# Reading a paratope against a winged helix protein, one mutation at a time

What does a binder do with an exposed phenylalanine on a helix, ringed by acidic residues? That is the puzzle set by this target, a winged helix DNA-binding domain-containing protein from Lachnospiraceae. The binder is an antibody Fv. Its structures and its outcomes alike are model predictions; nothing here has been measured in an experiment.

Target sequence: MEIHSIPEAFQTKLRLAILSSLLTGKKSFRELKEITSSTDGNLGAQIKKLDELGYVEIEKAFVNNKPQTTCDITAFGREQFKEYVEMLEKLLKPKN

Starting design, heavy then light chain: VH: EVQLVESGGGLVQPGGSLRLSCAASGYDITKGFMNWVRQAPGKGLEWMGWIFGKASKSIYADSVKGRFTFSLDTSKSTAYLQMNSLRAEDTAVYYCARGRNSSRLEYWGQGTLVTVSS VL: DIQMTQSPSSLSASVGDRVTITCKASQNIYTSLAWYQQKPGKAPKALIYSADRLQSGVPYRFSGSGSGTDFTLTISSLQPEDFATYYCQQSYSSLPTFGQGTKVEIK

Predicted starting complex, target first:
Amino acid sequence: MEIHSIPEAFQTKLRLAILSSLLTGKKSFRELKEITSSTDGNLGAQIKKLDELGYVEIEKAFVNNKPQTTCDITAFGREQFKEYVEMLEKLLKPKN
Amino acid sequence: EVQLVESGGGLVQPGGSLRLSCAASGYDITKGFMNWVRQAPGKGLEWMGWIFGKASKSIYADSVKGRFTFSLDTSKSTAYLQMNSLRAEDTAVYYCARGRNSSRLEYWGQGTLVTVSS
Amino acid sequence: DIQMTQSPSSLSASVGDRVTITCKASQNIYTSLAWYQQKPGKAPKALIYSADRLQSGVPYRFSGSGSGTDFTLTISSLQPEDFATYYCQQSYSSLPTFGQGTKVEIK
Repeated sequence: MEIHSIPEAFQTKLRLAILSSLLTGKKSFRELKEITSSTDGNLGAQIKKLDELGYVEIEKAFVNNKPQTTCDITAFGREQFKEYVEMLEKLLKPKN
Repeated sequence: EVQLVESGGGLVQPGGSLRLSCAASGYDITKGFMNWVRQAPGKGLEWMGWIFGKASKSIYADSVKGRFTFSLDTSKSTAYLQMNSLRAEDTAVYYCARGRNSSRLEYWGQGTLVTVSS
Repeated sequence: DIQMTQSPSSLSASVGDRVTITCKASQNIYTSLAWYQQKPGKAPKALIYSADRLQSGVPYRFSGSGSGTDFTLTISSLQPEDFATYYCQQSYSSLPTFGQGTKVEIK
């Protein structure tokens, strides 16, 4: 992973916040909204985009006739997050 | 309904090669992850790796890295497992399994037996 | 690699018994754990995902719990069809791993 070709999933504060919060386990939409302090519409759009890119998995169900959304990071998402961190570490550490 | 059917198993000599197929129906194989899992006779499950076609990315377990290759043929809705330099310890039932991420295997094929023996 | 250790390796129980199988991860995997059932000569079948979520079509007598490193599969009232080997599997890392399995035999 190179600095000029950072994946789209890491290019906004909101997407980074979503992915980093999911490193500690699955989260509901409400939990992610609280963590990210975002609006329903913006959060929903970002989660959908991350799912399309293969970084997260979305599960929807109805509870008391209301939709409930749970989000979890995928193995691909975790691997890509690790590569992103390693890229940043290399920028701080000069090659010998 | 999602269905996975493995084929191509059989008897092969040590050092030989074999290609397994996993025919998928009921979903688009470019979405989600195709996983390969094997089970030696009387033993537990071993995850060999996965392929994510959308990102052209594959991950392999150390036990098979360099000898096995995953691929997809989207026009045939089929995943392939190319096995080279086969060893007796590769004798197993080989499963393909699908999940929306590599973290849960909702759908499994019935498996195909590969026997590596002189 | 994240190692997954199941206990016990095998057990015998009677129909109607409450059965508990444990799975321990070598590091924190949060809730990224699944359980599978495998009967002899058959492919594995998904039971539980995300530690505590029941897969569609799985009887309610199966439940999962735990987070972090310690996880449990519970069968609230063992049935004759529950004779099988059960596997846990971590999905936290990009290279998932299975536990060694727990064989459940019906007395």

Residues are numbered sequentially along each chain as shown, not by an antibody scheme. H: and L: mark the binder's chains; all other residues named are the target's.

The phenylalanine is Phe76. In the starting model, H:Phe33, H:Trp50, H:Phe52, H:Ala55 and H:Lys57 gather on it. Around them, basic side chains meet acidic ones: H:Arg100 pairs with Asp51, H:Arg104 with Glu57 and L:Arg53 with Glu59. One patch reverses the pattern, with L:Asp52 facing the target's Lys26.

## 1. L: aspartate 52 to tryptophan

What is the binding outcome of L: aspartate 52 to tryptophan? The residue sits in the second light-chain loop (L2), where its negative charge forms a salt bridge with Lys26.

Result: A predicted reduction. The best design so far stays as it was. The variant's model is too uncertain to assign contacts to the new side chain. A likely reason is charge: tryptophan is large and aromatic but cannot pair with a lysine as aspartate does.

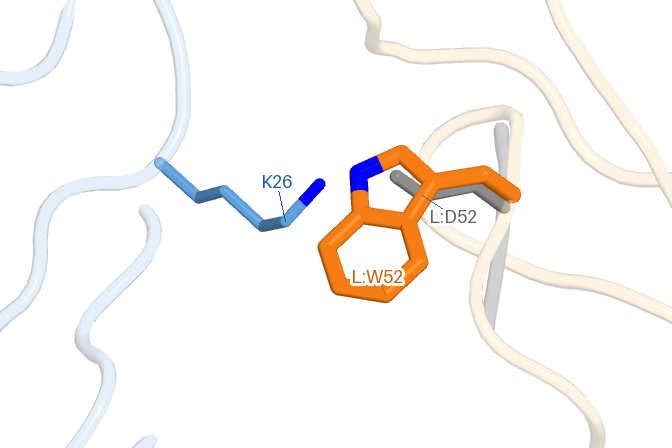
L: aspartate 52 to tryptophan near Lys26, with the old side chain gray, the new one orange, the target's residue blue, and the variant laid onto the earlier design's pose. Dashes in these pictures mark polar contacts in a single prediction; the discussion ignores those that don't recur across predictions.

## 2. H: arginine 100 to isoleucine

Relative to the best design so far, is the H: arginine 100 to isoleucine variant a tighter or a looser binder of the target? Arginine 100 lies in the third heavy-chain loop (H3) and forms a salt bridge with Asp51.

Result: Looser, by prediction, so the mutation is not kept. No reliable contacts can be read for the isoleucine. It is uncharged and greasy, so it probably leaves Asp51 without its partner.

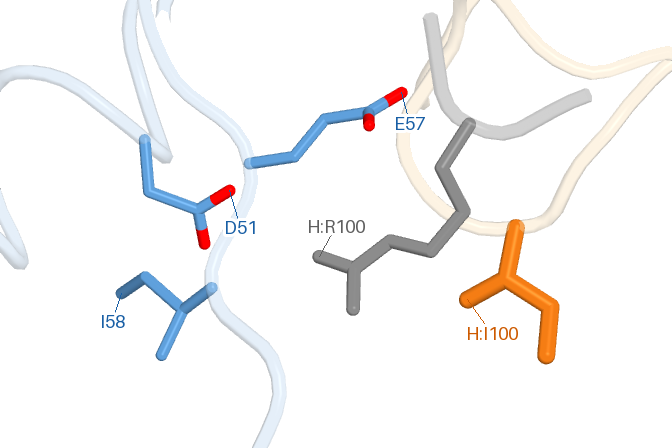
H: arginine 100 to isoleucine, shown with Asp51, Glu57 and Ile58.

## 3. H: phenylalanine 52 to isoleucine

Were the binder to carry H: phenylalanine 52 to isoleucine, how would it fare against the target? This residue of the second heavy-chain loop (H2) lies against Gly54 and Phe76.

Result: Likely worse than the best design so far, which remains in place. The modelled isoleucine still touches Phe76 but loses Gly54, and the salt bridge from H:Arg100 to Asp51 disappears too. Isoleucine has no flat aromatic ring, which may make it a poorer fit for this surface.

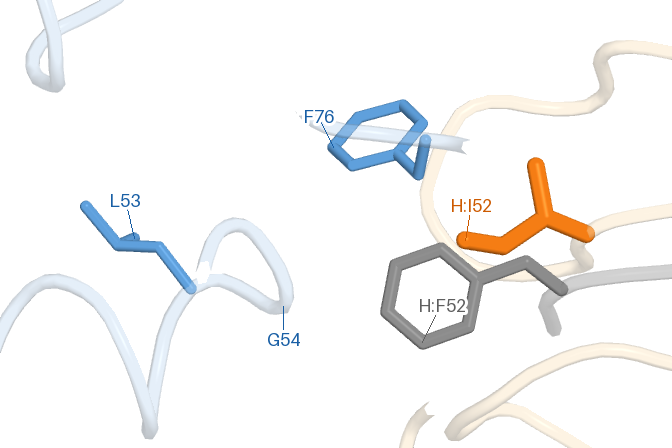
H: phenylalanine 52 to isoleucine, shown with Leu53, Gly54 and Phe76.

## 4. H: asparagine 101 to histidine, with L: threonine 31 to lysine

Is this pair of mutations harmful or helpful to the complex with the target? H:Asn101, in H3, rests on Thr74. L:Thr31, in the first light-chain loop (L1), only grazes Lys26.

Result: Harmful, and predicted to be so by a large margin; neither mutation is carried forward. The model places neither new side chain with confidence. Putting a lysine beside Lys26 invites repulsion between like charges, but the two mutations arrive together, so the loss cannot be assigned to either.

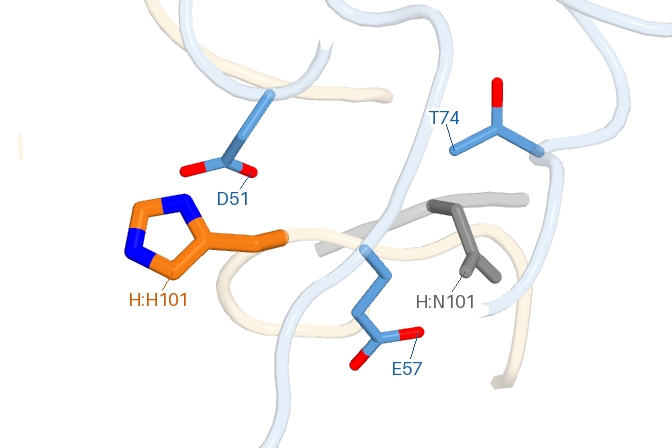
H: asparagine 101 to histidine, shown with Asp51, Glu57 and Thr74, the variant laid onto the earlier design's pose.

## 5. H: arginine 100 to phenylalanine

What is the binding outcome of H: arginine 100 to phenylalanine? The starting arginine is still present here, with its salt bridge to Asp51.

Result: A predicted reduction, and the best design so far is unchanged. The new side chain's contacts cannot be read reliably. Like isoleucine at this position, phenylalanine has no charge to offer Asp51; being aromatic does not appear to compensate.

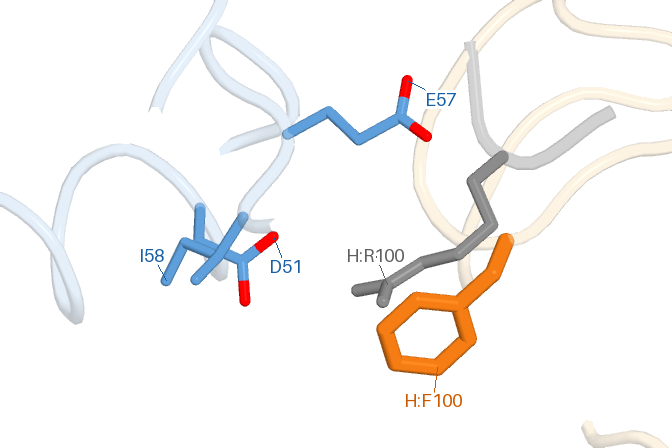
H: arginine 100 to phenylalanine, shown with Asp51, Glu57 and Ile58.

## 6. L: threonine 31 to glutamine

Relative to the best design so far, is the L: threonine 31 to glutamine variant a tighter or a looser binder? Threonine 31 makes only marginal contact with Lys26.

Result: Neither; predicted affinity matches the reference, and the mutation is not adopted. Glutamine also just grazes Lys26. One polar, uncharged side chain replaces another at the fringe of the interface, so little is likely to change.

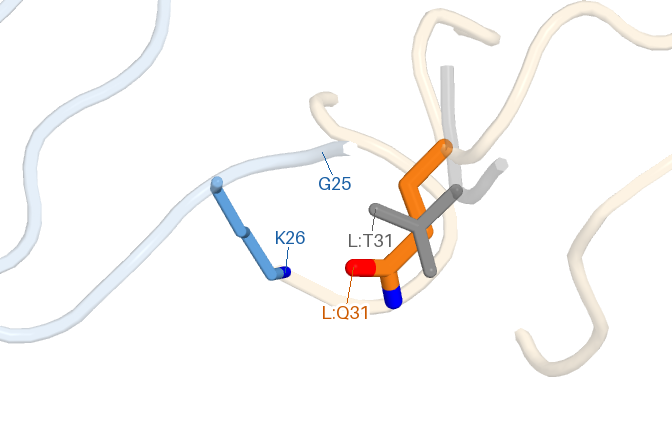
L: threonine 31 to glutamine, shown with Gly25 and Lys26.

## 7. L: arginine 53 to tyrosine

Were the binder to carry L: arginine 53 to tyrosine, how would it fare? Arginine 53, in L2, lies along Glu59 and forms a salt bridge with it.

Result: Likely on par with the best design so far, which stays. The modelled tyrosine touches Lys26, Glu59, Ala61 and Thr70, with a hydrogen bond to Thr70. H:Arg104 now pairs with Glu59, while H:Trp50 and H:Lys57 lose their contact with Phe76. These gains and losses may roughly cancel.

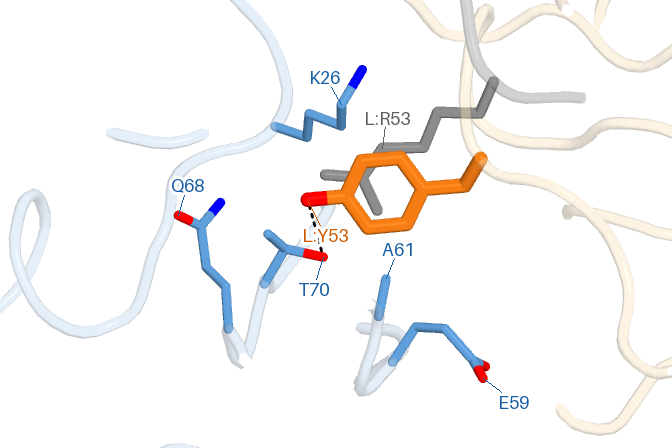
L: arginine 53 to tyrosine, shown with Lys26, Glu59, Ala61, Gln68 and Thr70.

## 8. L: serine 32 to lysine

Is L: serine 32 to lysine harmful or helpful to the complex? Serine 32 sits in L1 and barely reaches Arg78.

Result: Helpful, by prediction, and this variant becomes the best design so far. The lysine forms salt bridges with Glu57 and Asp72 and a hydrogen bond to the backbone of Ile73. Some light-chain contacts with Lys26 and Glu59 fall away. A long, positive side chain suits this acidic patch, which is the probable source of the gain.

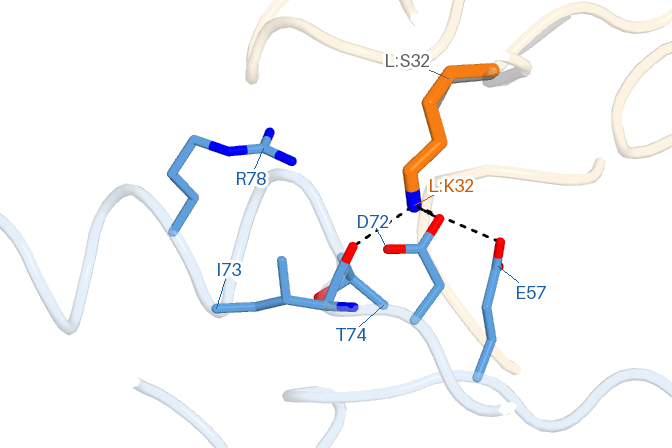
L: serine 32 to lysine, shown with Glu57, Asp72, Ile73, Thr74 and Arg78, the old binder laid onto the new pose.

## 9. H: asparagine 101 to glutamine

What is the binding outcome of H: asparagine 101 to glutamine? In the current best model, this H3 asparagine touches Thr74 and hydrogen-bonds to the backbone of Val56.

Result: No meaningful shift is predicted, and asparagine stays. Glutamine keeps both contacts and adds hydrogen bonds to Asp51 as well as contact with Glu57. The longer side chain has the same amide chemistry; why its extra contacts bring no gain is not evident from the model.

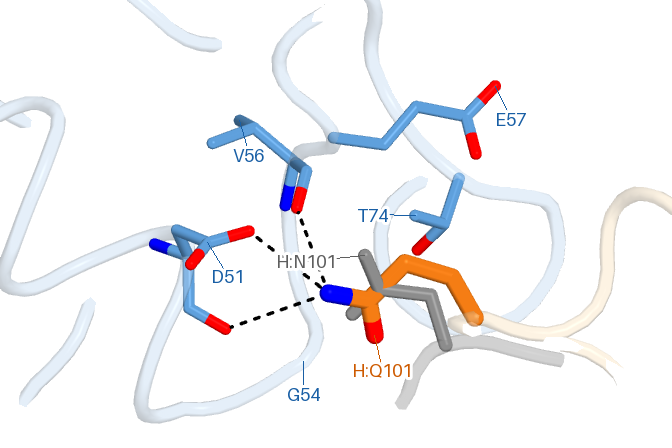
H: asparagine 101 to glutamine, shown with Asp51, Gly54, Val56, Glu57 and Thr74.

## 10. H: glycine 32 to arginine

Relative to the best design so far, is the H: glycine 32 to arginine variant tighter or looser? Glycine 32, in the first heavy-chain loop (H1), makes no lasting contact with the target.

Result: Tighter, by prediction, and the arginine is carried forward. Yet it too shows no steady contact in this model, and changes elsewhere are mixed: H:Lys57 regains Phe76 but loses its salt bridge with Glu83. The contacts do not explain the gain. A general attraction between the added positive charge and the acidic surface is possible.

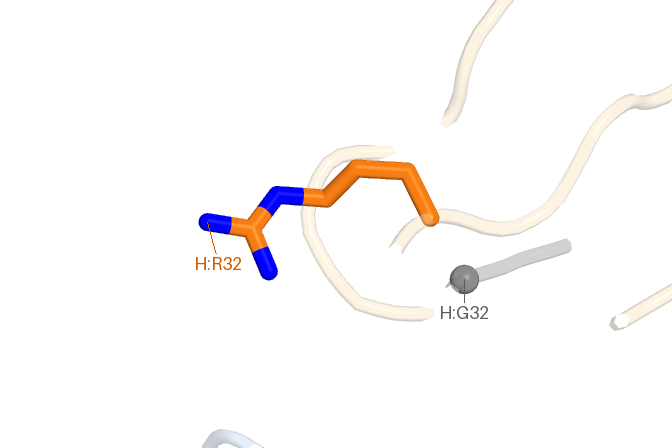
H: glycine 32 to arginine, with no target residue close enough to be drawn.

## 11. H: phenylalanine 52 to histidine

Were the binder to carry H: phenylalanine 52 to histidine, how would it fare? The phenylalanine now touches Leu53, Gly54 and Phe76.

Result: Likely better than the reference, making this the new best design so far. Histidine keeps Leu53 and Gly54 but gives up Phe76. Nearby, H:Lys31 pairs with Glu52 and H:Arg32 with Asp51, while L:Lys32 keeps only its salt bridge with Asp72. Histidine is smaller and more polar than phenylalanine yet still aromatic, which may suit this charged edge.

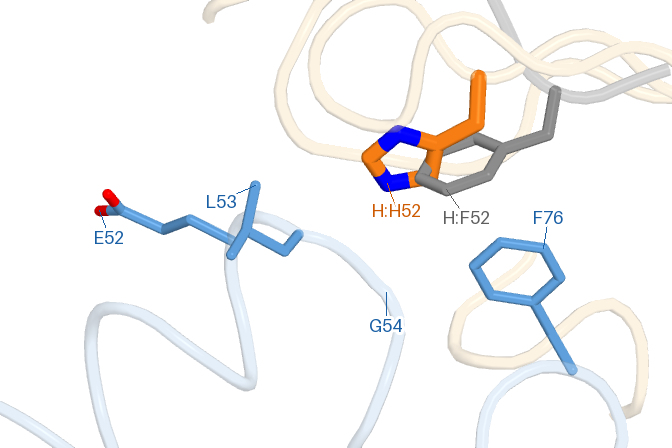
H: phenylalanine 52 to histidine, shown with Glu52, Leu53, Gly54 and Phe76.

## 12. H: lysine 54 to alanine

Is H: lysine 54 to alanine harmful or helpful to the complex? This H2 lysine lies against Leu53.

Result: Neither; the prediction is roughly neutral, and lysine is retained. Alanine has only faint contact with Glu52 and Leu53. The lysine's length and charge seem to contribute little here, perhaps because it has no salt bridge to lose.

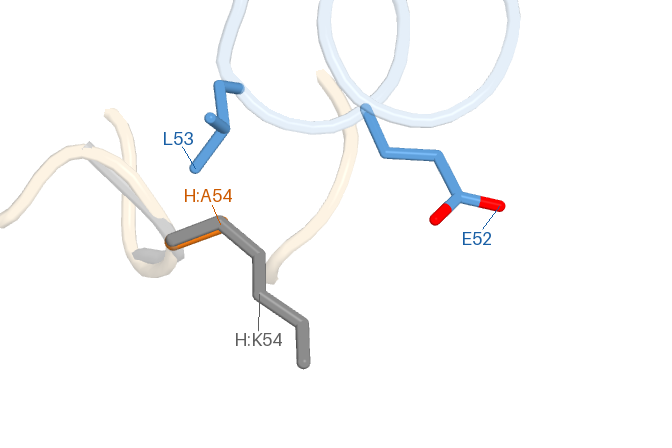
H: lysine 54 to alanine, shown with Glu52 and Leu53.

## 13. H: lysine 57 to glutamine

What is the binding outcome of H: lysine 57 to glutamine? Lysine 57, at the far end of H2, rests on Phe76.

Result: A predicted reduction, so lysine stays. Glutamine still rests on Phe76, so the listed contacts do not account for the loss. The clearest chemical difference is the missing positive charge, which may matter near so many acidic residues.

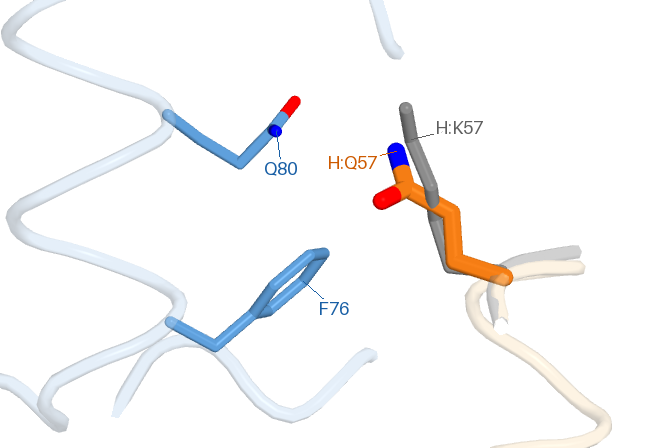
H: lysine 57 to glutamine, shown with Phe76 and Gln80.

## 14. H: arginine 32 to glycine

Relative to the best design so far, is the H: arginine 32 to glycine variant tighter or looser? The arginine now forms a salt bridge with Asp51.

Result: Looser, by a wide predicted margin; arginine remains. Glycine has no steady contact, and H:Arg100 also loses Asp51 in this model. A few light-chain contacts appear, including L:Lys32 with Glu57, but evidently do not compensate. Losing the positive charge opposite Asp51 is the likely cause.

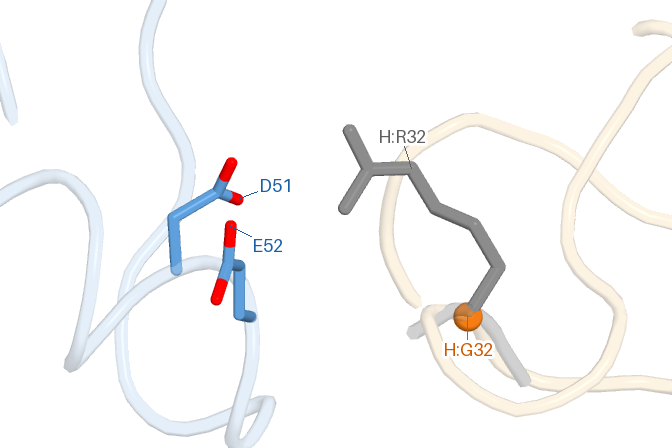
H: arginine 32 to glycine, shown with Asp51 and Glu52.

## 15. H: arginine 104 to proline, with L: serine 94 to asparagine

Were the binder to carry both mutations, how would it fare? H:Arg104, in H3, no longer has a steady target contact. L:Ser94, in the third light-chain loop (L3), just brushes Ala75.

Result: Likely better than the reference, and both mutations are kept. Proline 104 makes no steady contact, while asparagine 94 hydrogen-bonds to the backbone of Phe76. H:Ser102 gains a hydrogen bond to Glu57, though H:Arg100 loses Asp51. Asparagine's polar amide may help, but the gain belongs to the pair, since neither mutation is tested alone.

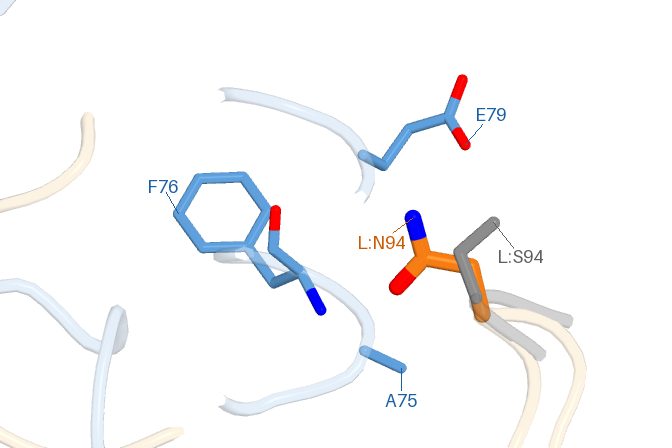
L: serine 94 to asparagine, shown with Ala75, Phe76 and Glu79.

## The final design

This last variant is the overall best, predicted to be far better than the starting design. It carries H:Arg32, H:His52, H:Pro104, L:Lys32 and L:Asn94.

Final design, heavy then light chain: VH: EVQLVESGGGLVQPGGSLRLSCAASGYDITKRFMNWVRQAPGKGLEWMGWIHGKASKSIYADSVKGRFTFSLDTSKSTAYLQMNSLRAEDTAVYYCARGRNSSPLEYWGQGTLVTVSS VL: DIQMTQSPSSLSASVGDRVTITCKASQNIYTKLAWYQQKPGKAPKALIYSADRLQSGVPYRFSGSGSGTDFTLTISSLQPEDFATYYCQQSYSNLPTFGQGTKVEIK

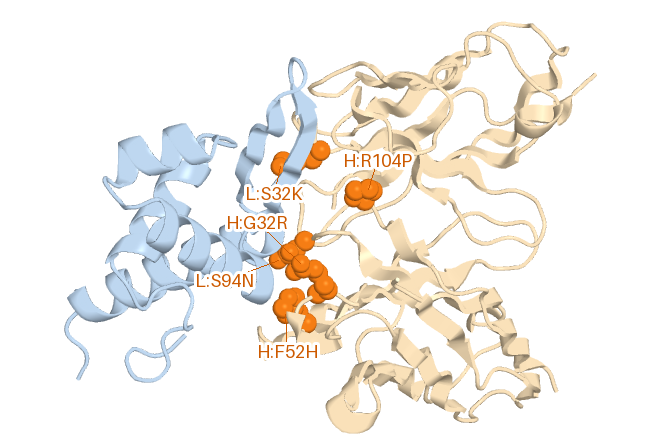
The whole final complex, with the target pale blue, the binder pale orange, and the side chains that differ from the start shown as orange spheres.

## What does this target want from a binder?

The predictions favor an aromatic and greasy center with positive charge around it. H:Phe33, H:Trp50 and H:Ala55 cover Phe76 in the final model, though none of them is varied here. At H:52, an aromatic side chain looks preferable: isoleucine does worse than phenylalanine and histidine does better, albeit in different backgrounds.

Positive charge is favored at H:32 opposite Asp51, where removing arginine is very costly, and at L:32 near Asp72. Lysine is also preferred over glutamine at H:57, for reasons the contacts leave open. H:Arg100 matters in the starting design, but its salt bridge is absent from the final model, so its later value is uncertain.

Near Lys26, the predictions favor keeping aspartate at L:52. A lysine at L:31 is a doubtful choice, known only from a poor pair. H:54, L:31 and L:53 tolerate the single swaps tried, as does H:101 with glutamine. Asparagine at L:94 and proline at H:104 are best kept together until each is tested alone.